Designing a minibinder against a DUF4258 domain-containing protein

The binder covers a surface of this DUF4258 domain-containing protein made of an exposed strand edge, a neighbouring sheet face, and the loops and helices around them. Every structure and every effect on binding described here is a computer's judgement of a modelled interface, not a measurement.

Target: MDSPSNRSRTLSEVIPDFGFHKITIRRHAFEQMYIRRISEDDIEEIILTGKVIEQYPDDYPLPSYLICGFARARMLHVVAAFNCDAGDIIVITAYEPDDDHFVSGKTRREL

Starting binder, 69 residues: QRRRFVVDEEEEDPYPDSPGYLAAALRYLMPGLSAAEIRALVAGLSPEQKERVRRSYEQDEDFRPFLAQ

Predicted complex (target, then binder):
């Protein structure tokens, strides 16, 4: 028996006929990337080589995916949608998912 | 090397109300939550609570006191 497993796959493995020629970054996502020192190259690396670890089929206007990967030795999460009609990846948000951003109700921005 | 990035300057962005954005915000703000706990919060938060999640995520502020409500 040769059934596919639910193991993580890249975005190109999850989406049939995956191909894009543009990455559109929402303004708020771009602002967050700047604050969090996440570059456009980091985003592209995650989109191309990262693993889909969650799917959000109820997201509007398009379903979205949580992609986890490494860029420049940092683990990053990218939430992105794919607009197949336009060949466009839409970056919804991005962040570094480490476990010490906040400690017991304290902000970590003072780092 | 070919650049393919565009920054969308639209003011009306539908994604901040979406489950995916809220789940990302919760994962960032509270990294100890399980996927099931995040799904429960996304499903159970009121519109006002969702707004606070978005604000905290966008302003990099602690969200935990909000959950005590």

Each variant is compared with the template, the best design so far, which changes only when a variant outranks it.

Binder Val6 and Val7 lie in a strand, against target Lys22 and Phe30, while helical Tyr21 touches target Ile92 and Thr93, and Leu29 touches Phe102. Do Val6 to Leu, Val7 to Trp, Tyr21 to His and Leu29 to Val enhance affinity? No, predicted affinity is greatly diminished. No reliable pose emerges, so the cause cannot be traced.

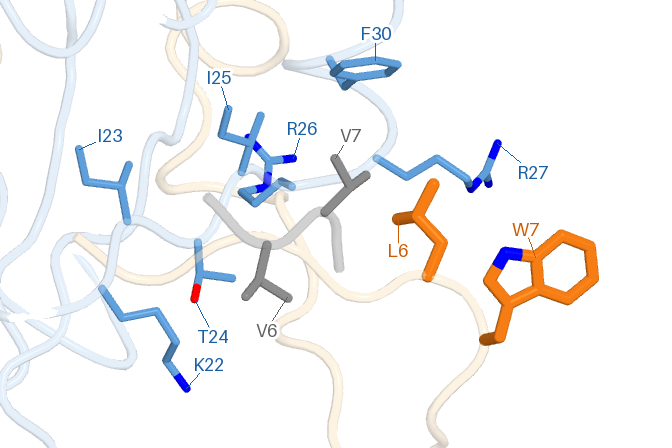
Val6 to Leu and Val7 to Trp, overlaid on the template's pose near target Lys22 and Phe30, with old side chains gray, new ones orange and target residues blue. Here and below, any dashes link polar atoms that lie close in one sampled model; some don't hold up in repeat predictions, and the text doesn't count them.

Is Leu29 to Val alone, shortening the side chain against target Phe102, worth synthesizing for tighter binding? Probably not; predicted binding looks unchanged. Valine loses the contact, which therefore seems dispensable.

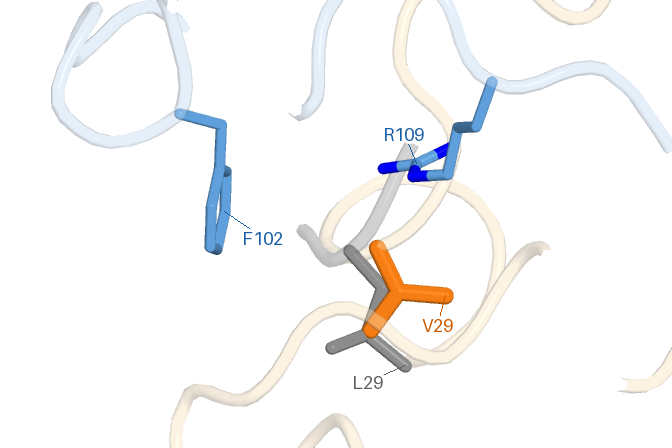
Leu29 to Val beside target Phe102 and Arg109.

Binder Arg27 pairs with target Glu54 and touches Leu66 and Tyr95, Leu29 meets Phe102, and loop residues Glu11 and Asp62 contribute little contact. Would Glu11 to Trp, Arg27 to Lys, Leu29 to Tyr and Asp62 to Asn be preferred? No, the template is predicted to bind better. Tryptophan reaches target Arg26 and Pro61, but the Glu54 salt bridge and several binder loop contacts disappear, perhaps outweighing the gain.

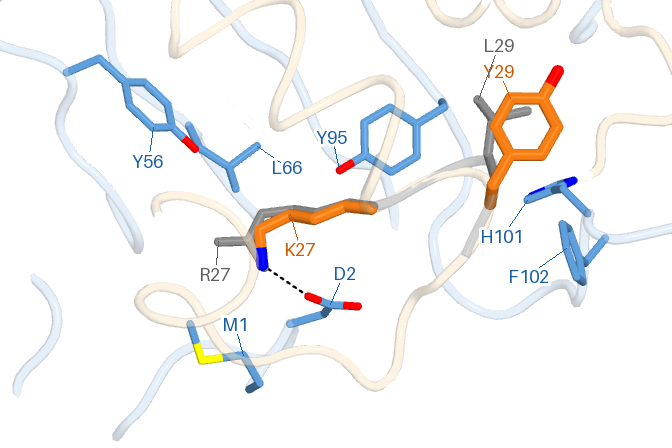
Arg27 to Lys and Leu29 to Tyr near target Leu66, Tyr95 and Phe102.

Binder Arg4 pairs with target Glu44, Pro19 touches Asp59, Tyr28 nestles among Arg36, Tyr95, His101 and Phe102, and Tyr57 hydrogen-bonds to Arg36 and Thr93. Do Arg4 to Leu, Pro19 to Ala, Tyr28 to Met and Tyr57 to Thr leave binding intact? They change it for the worse, by prediction. The salt bridge goes, methionine keeps only target Tyr95, and threonine loses hold; any of these could matter.

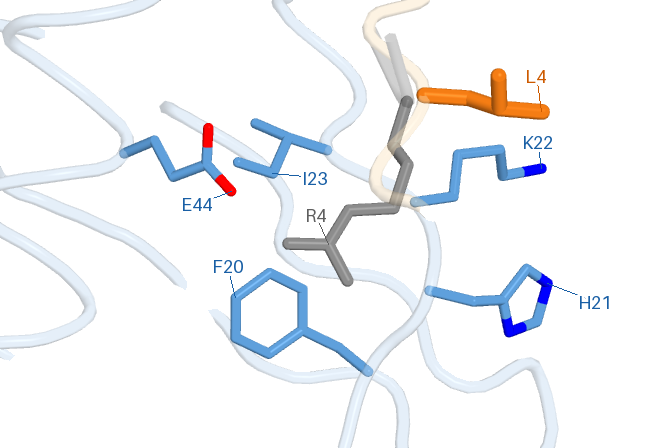
Arg4 to Leu near target His21, Ile23 and Glu44.

Binder Phe5 covers target Ile23, Ile25, Glu40 and Glu44, Glu9 grazes Arg27, Pro14 rests on Tyr60 and Pro61, and Glu58 hydrogen-bonds to Gln32. With Phe5 to His, Glu9 to Ser, Pro14 to Ser and Glu58 to Gln, would binding suffer? Yes, the model says it would. Histidine keeps only a backbone link and Ser14 makes scant contact, suggesting that lost nonpolar packing contributes.

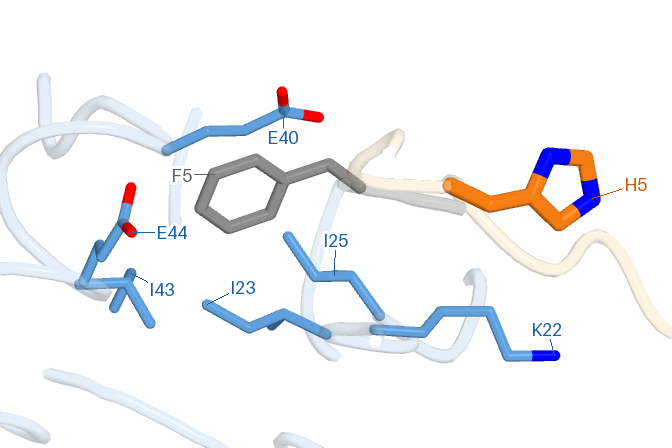
Phe5 to His beside target Ile23, Ile25 and Glu40.

Binder Phe5 sits on the target's isoleucines, Arg27 and Tyr28 flank its Tyr95, and Glu11 has no stable partner. Tighter or looser after Phe5 to Val, Glu11 to Asp, Arg27 to Met and Tyr28 to Val? Looser, as predicted. Val5 retains most of its packing, but Met27 and Val28 touch only target Tyr95. Their reduced reach is one possible cause.

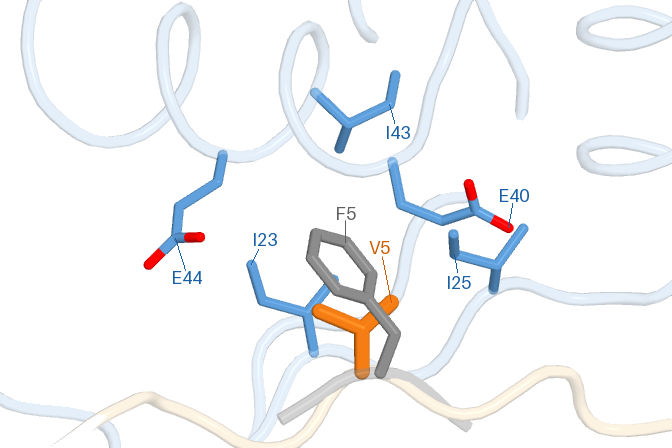
Phe5 to Val beside target Ile23, Ile25 and Glu44.

Arg39, in the binder's second helix, just brushes target Glu54. Does Arg39 to Asn enhance affinity? No, predicted affinity is comparable. Asparagine makes no lasting contact, but there was apparently little to lose.

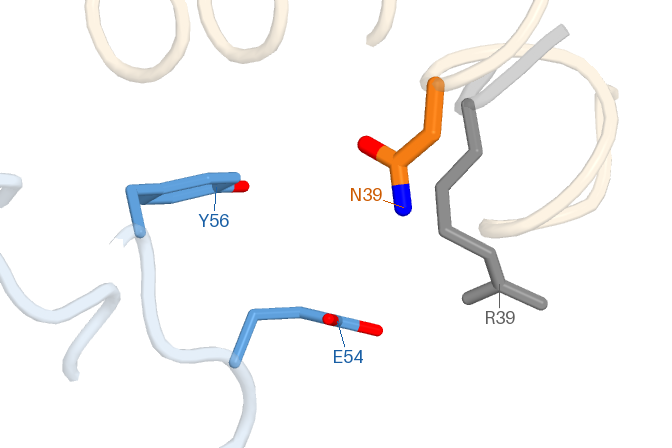
Arg39 to Asn near target Glu54 and Tyr56.

Binder Tyr21 lies on target Ile92 and Thr93, Leu29 meets Phe102, and Asp62 and Arg64 skim that same ring. Is a variant with Tyr21 to Phe, Leu29 to His, Asp62 to Tyr and Arg64 to Phe worth making? No, it is predicted to bind worse. Phe21 preserves the packing, while the other three offer almost none and binder Asp13 and Tyr15 lose contacts. No single culprit stands out.

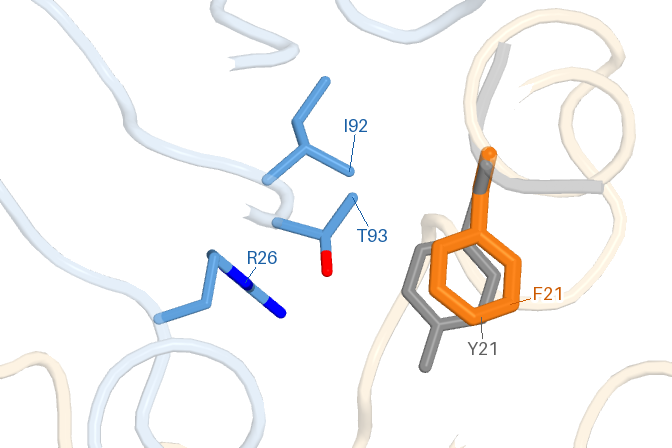
Tyr21 to Phe beside target Arg26, Ile92 and Thr93.

Binder Pro16, in the loop before the first helix, lightly touches target Arg26. Would Pro16 to Glu be preferred? Yes, it is predicted to bind better, and becomes the template. Glutamate also only grazes Arg26, while binder Tyr15 gains contact with target Asp59. Charge attraction or a freer loop may help, but the contacts do not settle it.

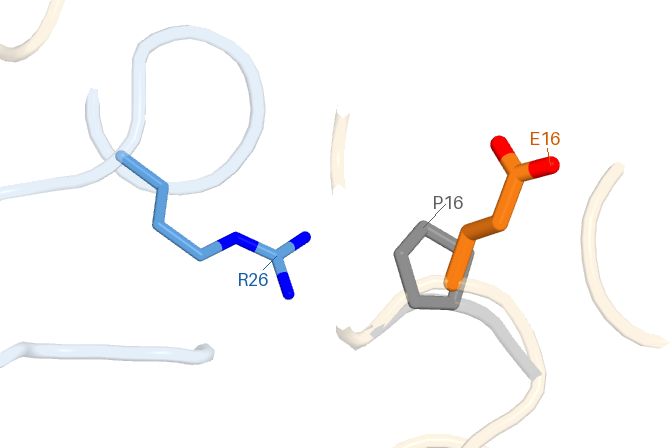
Pro16 to Glu near target Arg26.

Binder Asp13 pairs with target Arg26, Asp60 pairs with Arg108, Tyr57 engages Arg36 and Thr93, and Lys50 has no partner. Do Asp13 to Gly, Lys50 to Arg, Tyr57 to His and Asp60 to Glu leave binding intact? Yes, the prediction leaves it about the same. Histidine still lies against target Arg36 and hydrogen-bonds to it, and Glu60 pairs with both Arg36 and Arg108. These may offset the lost Asp13 salt bridge.

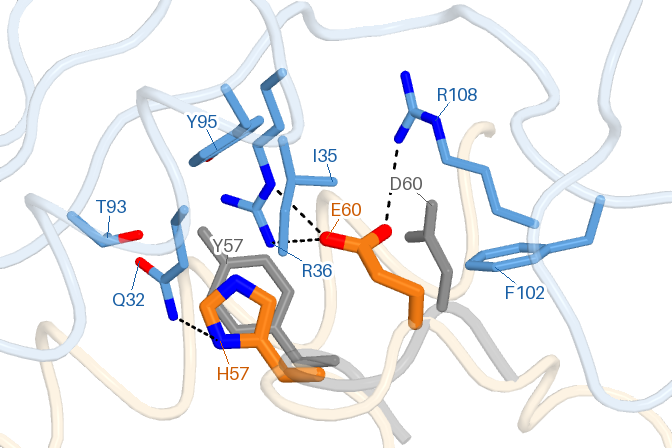
Tyr57 to His and Asp60 to Glu near target Gln32, Arg36 and Arg108.

Phe63, in the binder's last helix, has no regular target contact. With Phe63 to Pro, would binding suffer? No, it is expected to hold steady. Proline touches target Phe102, apparently to little benefit.

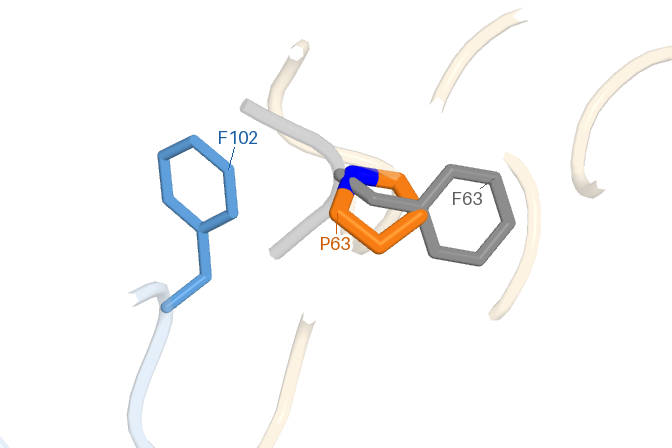
Phe63 to Pro beside target Phe102.

Binder Tyr57, in the third helix, lies against target Arg36 and hydrogen-bonds to it and Thr93. Tighter or looser after Tyr57 to Gln? Looser, in the model. Glutamine keeps a hydrogen bond to Arg36 but loses the packing and the Thr93 link. A flat ring probably suits this arginine, consistent with the histidine and threonine variants.

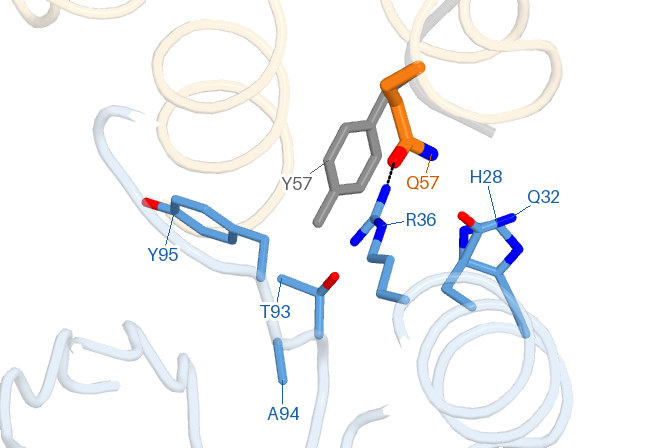
Tyr57 to Gln near target Arg36 and Thr93.

Binder Phe5 covers target Ile23 and Ile25, Tyr15 fits among Arg26, Pro61 and Ile92, Ser18 hydrogen-bonds to Asp59, and Arg27 pairs with Glu54. Do Phe5 to Leu, Tyr15 to Val, Ser18 to Pro and Arg27 to Met enhance affinity? No, predicted affinity falls sharply. The model finds no dependable pose, perhaps because two rings and two polar anchors vanish together.

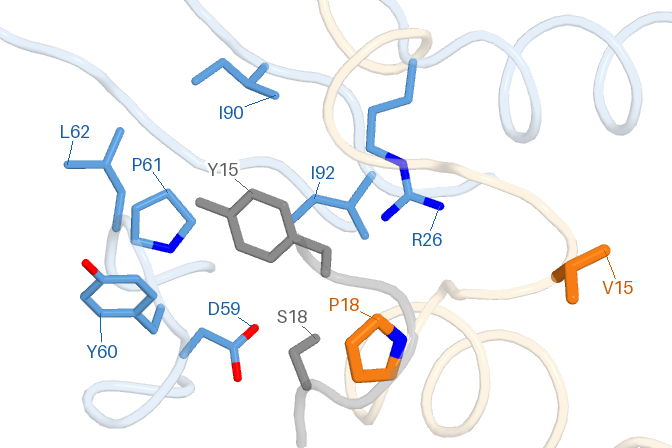
Tyr15 to Val and Ser18 to Pro, overlaid on the template's pose near target Asp59, Pro61 and Ile92.

Pro19, opening the binder's first helix, touches target Asp59, while Glu10, Met30 and Ala68 make no consistent contact. Is a variant with Glu10 to Gly, Pro19 to Phe, Met30 to Leu and Ala68 to Gly worth making? Likely so: predicted binding improves, and all four enter the template. Phe19 lies against target Tyr56 and hydrogen-bonds through its backbone to Asp59, and binder Arg39 gains Gln55 and Tyr56. These contacts may help, but Ala19 made the same pair as Phe19 in a poorer variant, so credit remains shared.

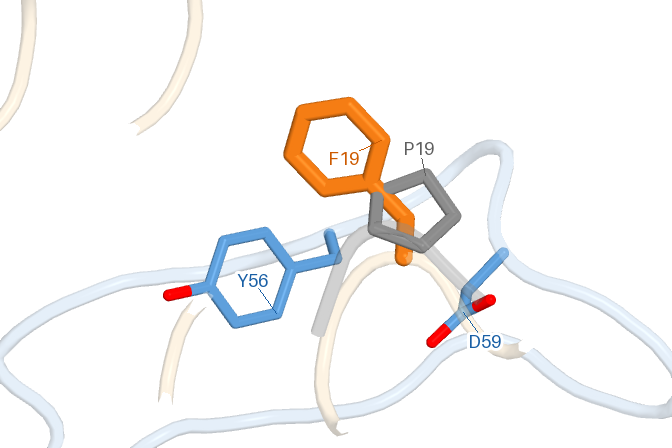
Pro19 to Phe beside target Tyr56 and Asp59.

Binder Ser18 holds target Asp59, Tyr21 covers Ile92, Tyr28 meets Tyr95 and its neighbours, and Arg39 now engages Glu54, Gln55 and Tyr56. Would Ser18 to Gln, Tyr21 to Asp, Tyr28 to Leu and Arg39 to His be preferred? No, the template is predicted to bind far better. The variant has no trustworthy pose. Putting a charge against target Ile92 is one plausible cost.

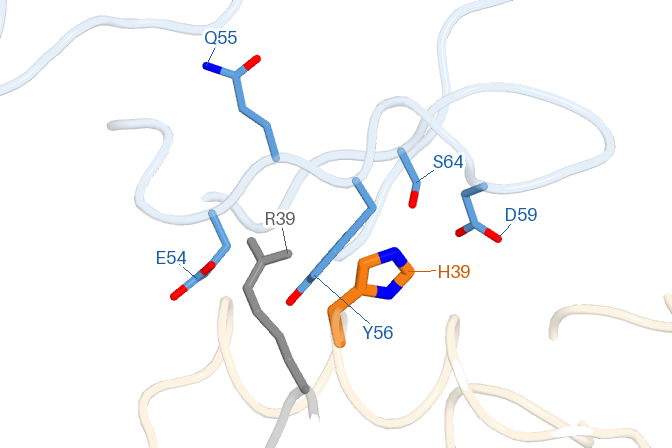
Arg39 to His, overlaid on the template's pose near target Glu54, Gln55 and Tyr56.

Binder Asp13 pairs with target Arg26, Ala24 sits against Tyr95, Ala35 grazes Glu54, and Asp17 has no partner. Do Asp13 to Ala, Asp17 to Asn, Ala24 to Arg and Ala35 to Asp leave binding intact? No, predicted binding becomes much worse. Arg24 pairs with target Glu54, but the pose shifts and binder Pro14, Tyr15 and Ser18 lose contacts. Arginine may be too large for alanine's place.

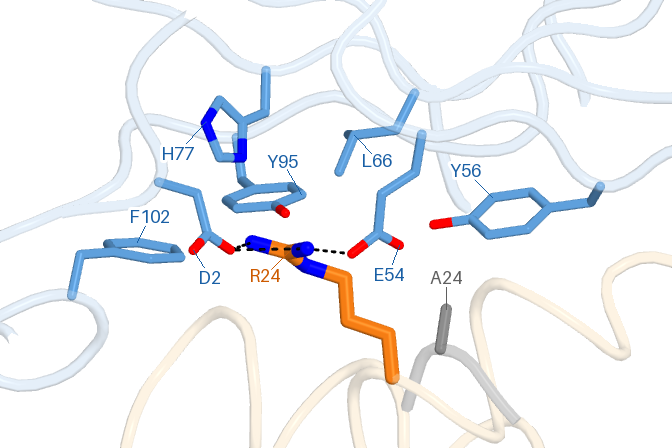
Ala24 to Arg near target Glu54, Leu66 and Tyr95, with the old binder overlaid on the new pose.

Binder Arg27 pairs with target Glu54 and touches Leu66. With Arg27 to Lys alone, would binding suffer? No, it is predicted to hold steady. Lysine keeps both contacts and adds target Tyr95, so either long, positive side chain seems adequate here.

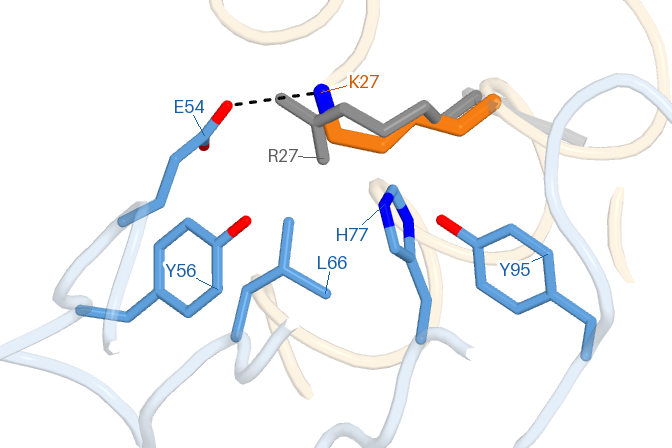
Arg27 to Lys beside target Glu54, Leu66 and Tyr95.

The best design carries Glu10 to Gly, Pro16 to Glu, Pro19 to Phe, Met30 to Leu and Ala68 to Gly. It outranks the start, and its interface is confidently predicted.

Final binder: QRRRFVVDEGEEDPYEDSFGYLAAALRYLLPGLSAAEIRALVAGLSPEQKERVRRSYEQDEDFRPFLGQ

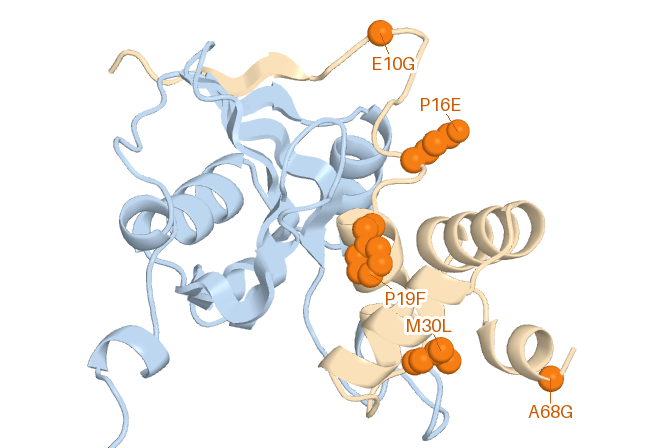
The final complex, with the target pale blue, the binder pale orange and changed side chains as orange spheres.

So what does this target want? The predictions favor a binder strand paired with target Ile23 and Ile25, with Phe5 covering them. They favor rings at binder positions 15 and 21 around target Ile92, at 28 beside Tyr95, and at 57 against Arg36. On the polar side, they favor Glu16 near target Arg26, Ser18 and the helix backbone holding Asp59, and arginine or lysine at binder position 27 facing Glu54. Phe19 and Arg39 meet target Tyr56 in the best design, while binder positions 29 and 63 tolerate the single changes tried.

They argue against removing the interface rings, adding charge at binder position 21 or bulk at 24, and gaining a contact at the expense of the pose. Apart from Tyr57 to Gln, these warnings come from grouped substitutions and remain inferences.